Target, bacterial ribosome-binding factor A: MSRRTEQVAEAIKHETSLIIQRELKDPRLGFVTITRAEVSPDLRHSKVFFSVLGTEEEKKASLEVLKRASRFLRHELSRHLSLRYVPELHFEFDIAIEHGEKIQRLLHQLEEEAKLNPPQITESRTASRDDEAEAEKVEQEE

Starting binder, a nanobody: QVQLVETGGGLVQPGGSLRLSCTASGFSDYFFIMTWYRQAPGKQRELVAVIDVIRGRTNYTDSVRGRFTISRDNTKNMVYLQMNSLKPEDTAVYYCNVFHSDSWGQGTQVTVSS

Predicted structure:
Amino acid sequence: MSRRTEQVAEAIKHETSLIIQRELKDPRLGFVTITRAEVSPDLRHSKVFFSVLGTEEEKKASLEVLKRASRFLRHELSRHLSLRYVPELHFEFDIAIEHGEKIQRLLHQLEEEAKLNPPQITESRTASRDDEAEAEKVEQEE
Amino acid sequence: QVQLVETGGGLVQPGGSLRLSCTASGFSDYFFIMTWYRQAPGKQRELVAVIDVIRGRTNYTDSVRGRFTISRDNTKNMVYLQMNSLKPEDTAVYYCNVFHSDSWGQGTQVTVSS
Repeated sequence: MSRRTEQVAEAIKHETSLIIQRELKDPRLGFVTITRAEVSPDLRHSKVFFSVLGTEEEKKASLEVLKRASRFLRHELSRHLSLRYVPELHFEFDIAIEHGEKIQRLLHQLEEEAKLNPPQITESRTASRDDEAEAEKVEQEE
Repeated sequence: QVQLVETGGGLVQPGGSLRLSCTASGFSDYFFIMTWYRQAPGKQRELVAVIDVIRGRTNYTDSVRGRFTISRDNTKNMVYLQMNSLKPEDTAVYYCNVFHSDSWGQGTQVTVSS
């Protein structure tokens, strides 16, 4: 849609990431990464999405730290961005990242199940001696 | 886009040590959370260690705390995992990554056996 809002959103993602890592000293802030940002068409509000590597308690604590720091972060953004009005920041968890992780676990389970249940074509040639001899040789010589 | 190459694995006796190295390239952004994972056969990949290279914080899964140390070379693009007092249960393929990268390297095999 708007190139202007996309450019502002990217700048907010970039600068907020740097300010968080370098200026927020609250020990309750976990291992946080800003993953994306969105900006309203009027450029007055920005959703800043993040993820935390850790427990649910660490995620909750990190959200609280970021919410309480939102005015400080907005002020620091105004010093680094060439905007007449810096959007208000609203921090939210990036739910899409969490869904991706769950899907990866499911795909891993399916891959492990396929290894235990090999394709039927492989078993139509049960008299193959070469594969077993090759595998045993390789393991011993290492 | 992102390329990760793990090295330093091998066969070692219980109580031994290894140092794993990770070269990360293709990053154009400010990824400050770097990780080591491991995957034993038939198990899910699990987090082993994490470092925030700007804020100077580290954390470890309980089973390796006190034995493993994650670090990063200030010259960039190198992350290490020093593994001491190795046990048979540490046997796995070890992977490094940057938090939120969905690209993975081939990993490096660590085998601890008597």

The site spans a target helix carrying His14 and Gln21, a loop from Pro27 to Phe31, and strands carrying Thr33, Ser51 and Leu53. Broadly, the nanobody's CDR1 meets the helix, CDR2 the loop and CDR3 the strands. Residues are numbered sequentially along each chain, not by an antibody scheme. All structures and binding effects here come from computation, not experiment.

## Step 1: Y30H and I51P

What happens with histidine at position 30 in CDR1 and proline at 51 in CDR2?

Result: Predicted binding is much weaker, and no reliable pose emerges. Tyr30 in the baseline hydrogen-bonds to target His14, while binder Ile51 only grazes target Phe31. Proline may distort the backbone supporting CDR2, but the two effects cannot be separated.

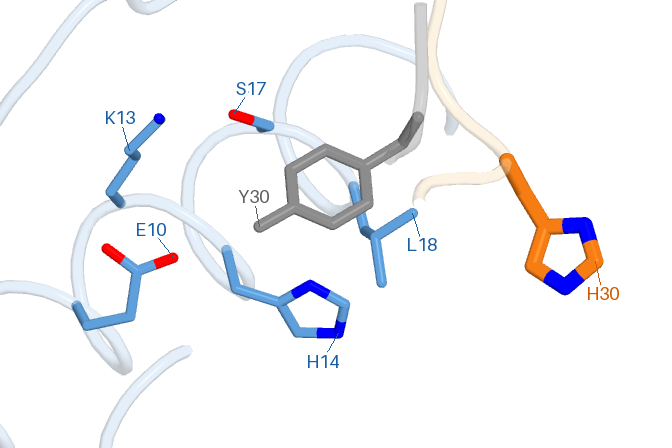
Y30H overlaid on the earlier pose near target His14 and Ser17, with the old side chain gray, the new one orange and target residues blue. Here and below, any dashes link polar atoms that lie close in one sampled model; some don't hold up in repeat predictions, and the text doesn't count them.

## Step 2: F32L and R55L

How does the binder fare with leucine at both 32 in CDR1 and 55 in CDR2?

Result: The pair is predicted to be very harmful, leaving the binder's placement uncertain. Baseline Phe32 rests on target Leu18 and Gln21, and binder Arg55 hydrogen-bonds to the target backbone at Leu29 and Gly30. Leucine's side chain cannot make those bonds, though either substitution could be responsible.

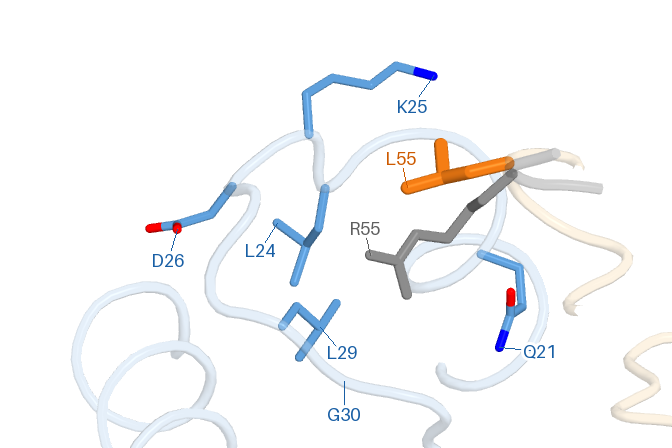
R55L overlaid on the earlier pose near target Gln21, Leu29 and Gly30.

## Step 3: H100L

What if His100 in CDR3 becomes leucine?

Result: Predicted binding is stronger, and this becomes the baseline. Histidine touches target Thr33, Thr35, Ser51 and Ile97 and hydrogen-bonds to Ser51. In a shifted pose, leucine keeps only the packing against Thr33 and Ser51. A nonpolar side chain may cost less to bury here.

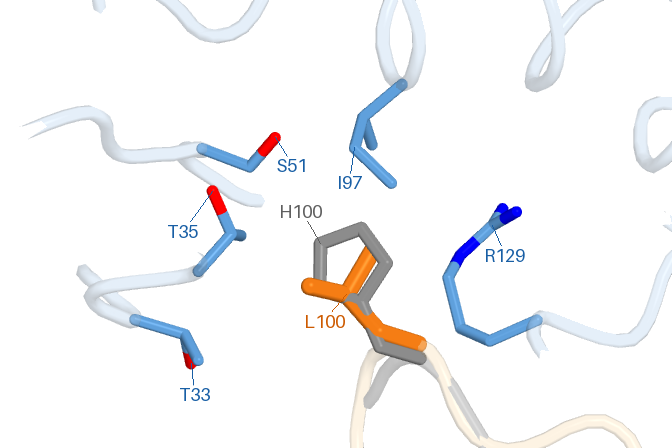
H100L near target Thr33, Ser51 and Ile97, with the old binder overlaid on the new pose.

## Step 4: I33L

Does it matter if Ile33 in CDR1 becomes its isomer, leucine?

Result: I33L is predicted to destabilize the complex greatly. Both isomers touch target Phe31, but the binder moves. Its Arg55 loses a hydrogen bond to the backbone of target Leu29, and packing on target Lys13 and Arg22 disappears. A new bond from binder Arg57 to target Gly30 apparently does not compensate.

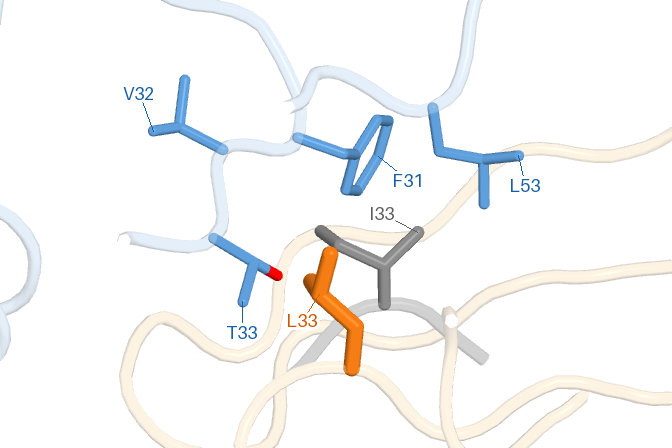
I33L near target Phe31, Val32, Thr33 and Leu53.

## Step 5: I33F and R57I

What about phenylalanine at 33, together with isoleucine at 57 in CDR2?

Result: Predicted binding is far weaker. The new ring reaches target Gln21 and Val32 as well as Phe31. Binder Ile57, however, loses arginine's hydrogen bond to the backbone of target Leu29 and scarcely reaches Phe31. Either that loss or the ring's bulk could be the cause.

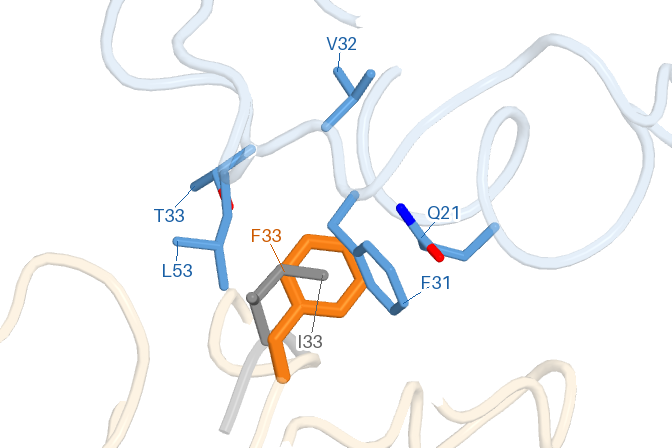
I33F near target Gln21, Phe31 and Val32.

## Step 6: T35R

How does arginine do in place of the binder's Thr35, in CDR1?

Result: It is predicted to be very harmful, and the model finds no dependable pose. Threonine just brushes target Leu53, so a long, charged side chain may fit poorly beside this hydrophobic residue.

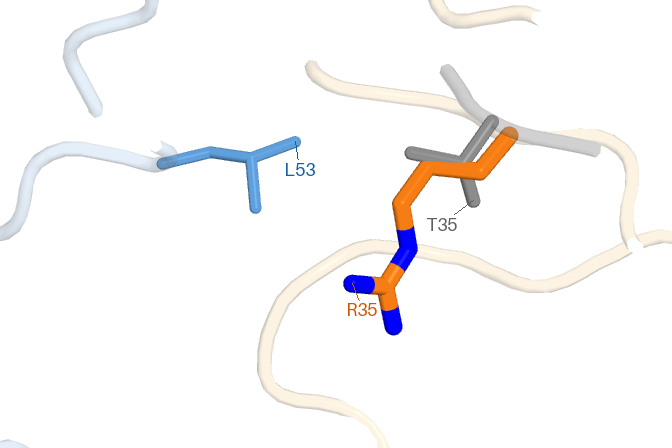
T35R beside target Leu53.

## Step 7: L100Y

What follows when Leu100 in CDR3 becomes tyrosine?

Result: Predicted binding is weaker, so leucine stays. Tyrosine keeps target Thr33 and reaches Thr35 and Ile97 but leaves Ser51, while binder Ile54 slips off target Arg22. Since histidine also trails leucine, the position seems to prefer an aliphatic side chain to a polar ring.

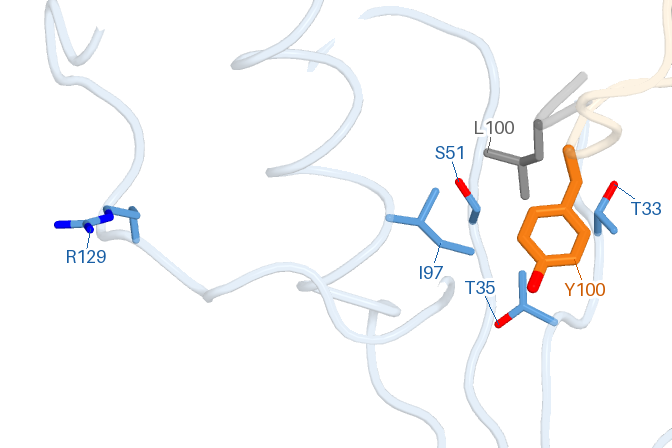
L100Y near target Thr33, Thr35, Ser51 and Ile97.

## Step 8: Y30L and F99H

What is the effect of leucine at 30 in CDR1 with histidine at 99 in CDR3?

Result: Together they are predicted to stabilize the complex, and both join the baseline. Binder Leu30 gives up tyrosine's hydrogen bond and packing with target Lys13, keeps His14 and Ser17, and gains hydrophobic Leu18. Binder His99 preserves phenylalanine's packing on target Ser51, Val52 and Leu53, and its polar ring hydrogen-bonds to Thr33. The shift also brings binder Leu100 against target Ile97. Neither substitution can take the credit alone.

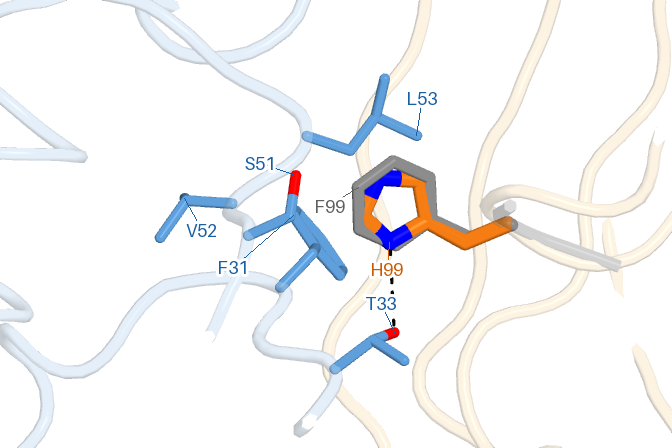
F99H near target Thr33, Ser51 and Leu53, with the old binder overlaid on the new pose.

## Step 9: I54V

What does shortening Ile54 in CDR2 to valine do?

Result: The substitution is predicted to be harmless but no real help, so the baseline stands. Valine keeps target Gln21 and loses Arg22, and a salt bridge between binder Arg57 and target Glu58 opens. Those lost contacts may contribute little.

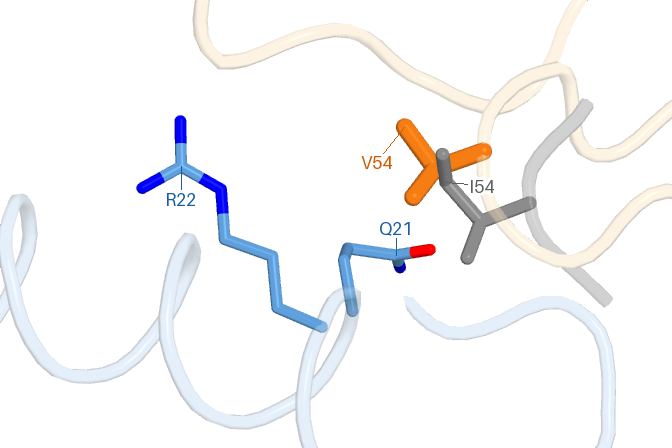
I54V beside target Gln21 and Arg22.

## Step 10: I33L

How does I33L fare now that the binder carries Leu30 and His99?

Result: Predicted binding is weaker. Leucine still meets target Phe31, but binder Arg55 trades its backbone bonds at target Leu29 and Gly30 for bonding at Ile20. Isoleucine's branching near the backbone may help hold the binder in line with the target loop.

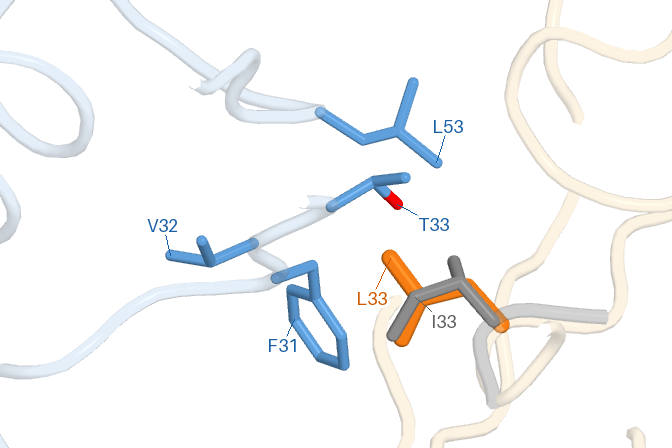
I33L with target Phe31, Val32, Thr33 and Leu53.

## Step 11: T35E

What if the binder's Thr35 becomes negatively charged glutamate?

Result: T35E is predicted to destabilize the complex severely. Glutamate lies more fully against target Leu53, probably burying a charge without a partner. With arginine also faring badly, the problem seems to be size or charge of either sign.

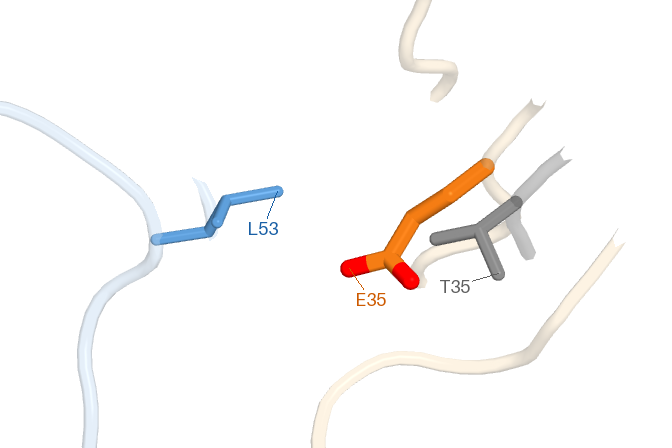
T35E beside target Leu53.

## Step 12: I33L and I54V

How do these CDR1 and CDR2 substitutions behave together?

Result: The combination is predicted to be harmful. Binder Leu33 keeps target Phe31, the valine loses target Arg22, and binder Arg55 moves its bonding from target Leu29 and Gly30 to the Leu24 backbone. Steps 9 and 10 point to I33L as the likely cause.

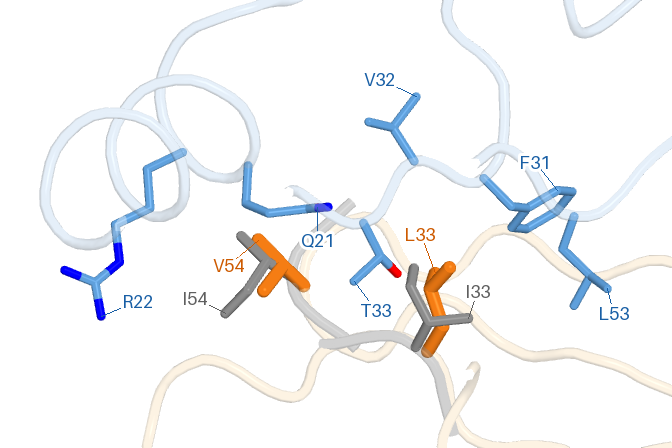
I33L and I54V near target Gln21, Arg22 and Phe31.

## Step 13: I54M

Does flexible methionine at binder position 54 make a difference?

Result: Predicted binding is essentially unchanged, and Ile54 stays. Like valine, methionine holds target Gln21 and lets go of Arg22, suggesting that this position tolerates several hydrophobic shapes.

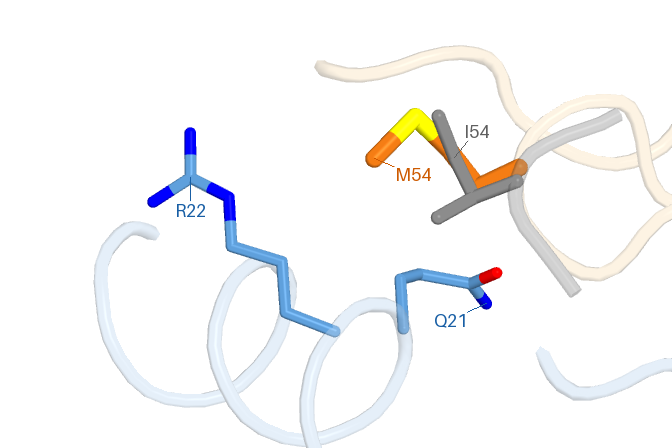
I54M beside target Gln21 and Arg22.

## Step 14: R55M

What happens when methionine replaces Arg55 in CDR2?

Result: Much weaker binding is predicted. Arginine packs against target Gln21 and Leu29 and hydrogen-bonds to the backbone of Asp26, Leu29 and Gly30. Methionine, whose side chain has no hydrogen-bond donors, only skims target Gln21 and Lys25. This suggests that arginine's guanidinium group anchors the binder to the loop.

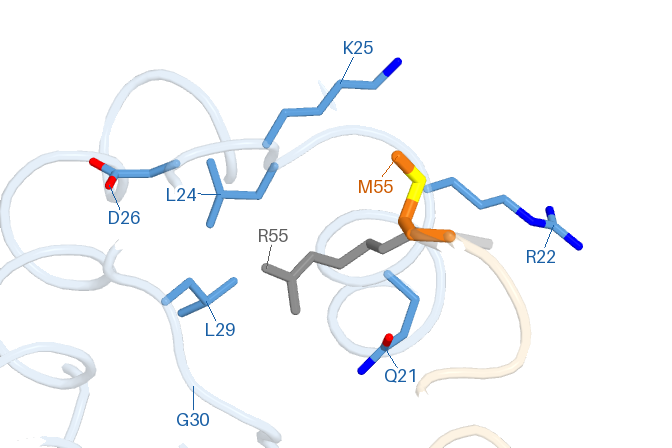
R55M near target Gln21, Asp26, Leu29 and Gly30.

## Step 15: R57K

What comes of exchanging Arg57 in CDR2 for lysine?

Result: R57K is predicted to be helpful and is kept. Lysine stays against target Phe31, bonds to the backbone of Pro27 instead of Leu29, and lacks the salt bridge to Glu58. Binder Phe32 also gains target Ser17. The slimmer side chain may fit the loop better, although the contacts do not clearly explain the gain.

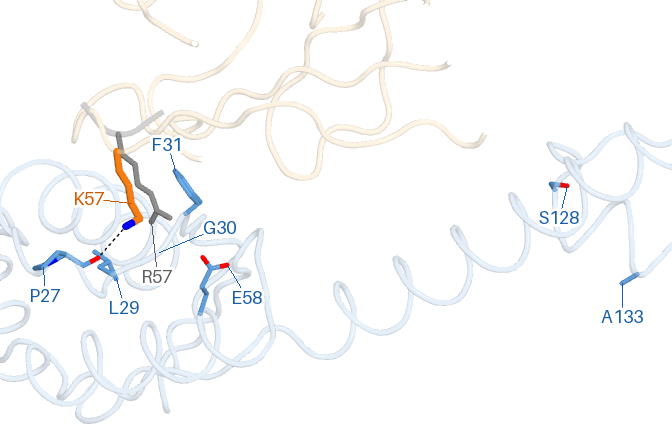
R57K near target Pro27, Leu29, Phe31 and Glu58.

## The final design

The best design carries Y30L, R57K, F99H and H100L, and its predicted binding is much stronger than the starting nanobody's.

Final sequence: QVQLVETGGGLVQPGGSLRLSCTASGFSDLFFIMTWYRQAPGKQRELVAVIDVIRGKTNYTDSVRGRFTISRDNTKNMVYLQMNSLKPEDTAVYYCNVHLSDSWGQGTQVTVSS

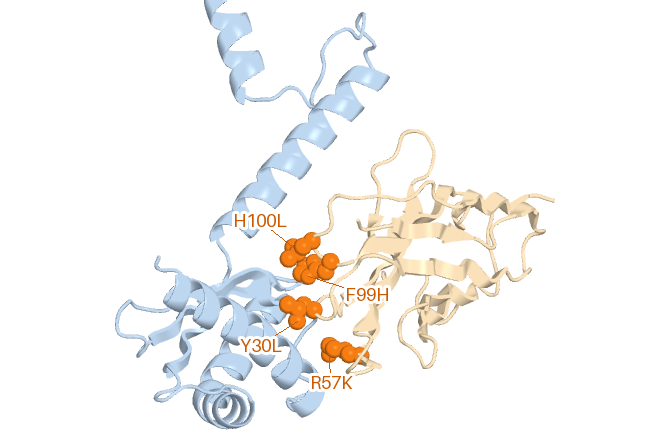
The final complex, with the target pale blue, the binder pale orange and side chains that differ from the start as orange spheres.

## What this target wants

At the target loop, the predictions favor hydrogen-bond donors that reach the backbone, namely binder Arg55 and Lys57, with binder Ile33 against target Phe31. On the strands they favor aliphatic leucine at binder position 100. Binder Leu30, packing on the helix, and His99, bonding to target Thr33, are favored as a pair. Binder position 54 accepts isoleucine, valine or methionine.

The predictions argue against leucine at binder position 33, long charged residues at 35, removing the donors at 55, and histidine or tyrosine at 100.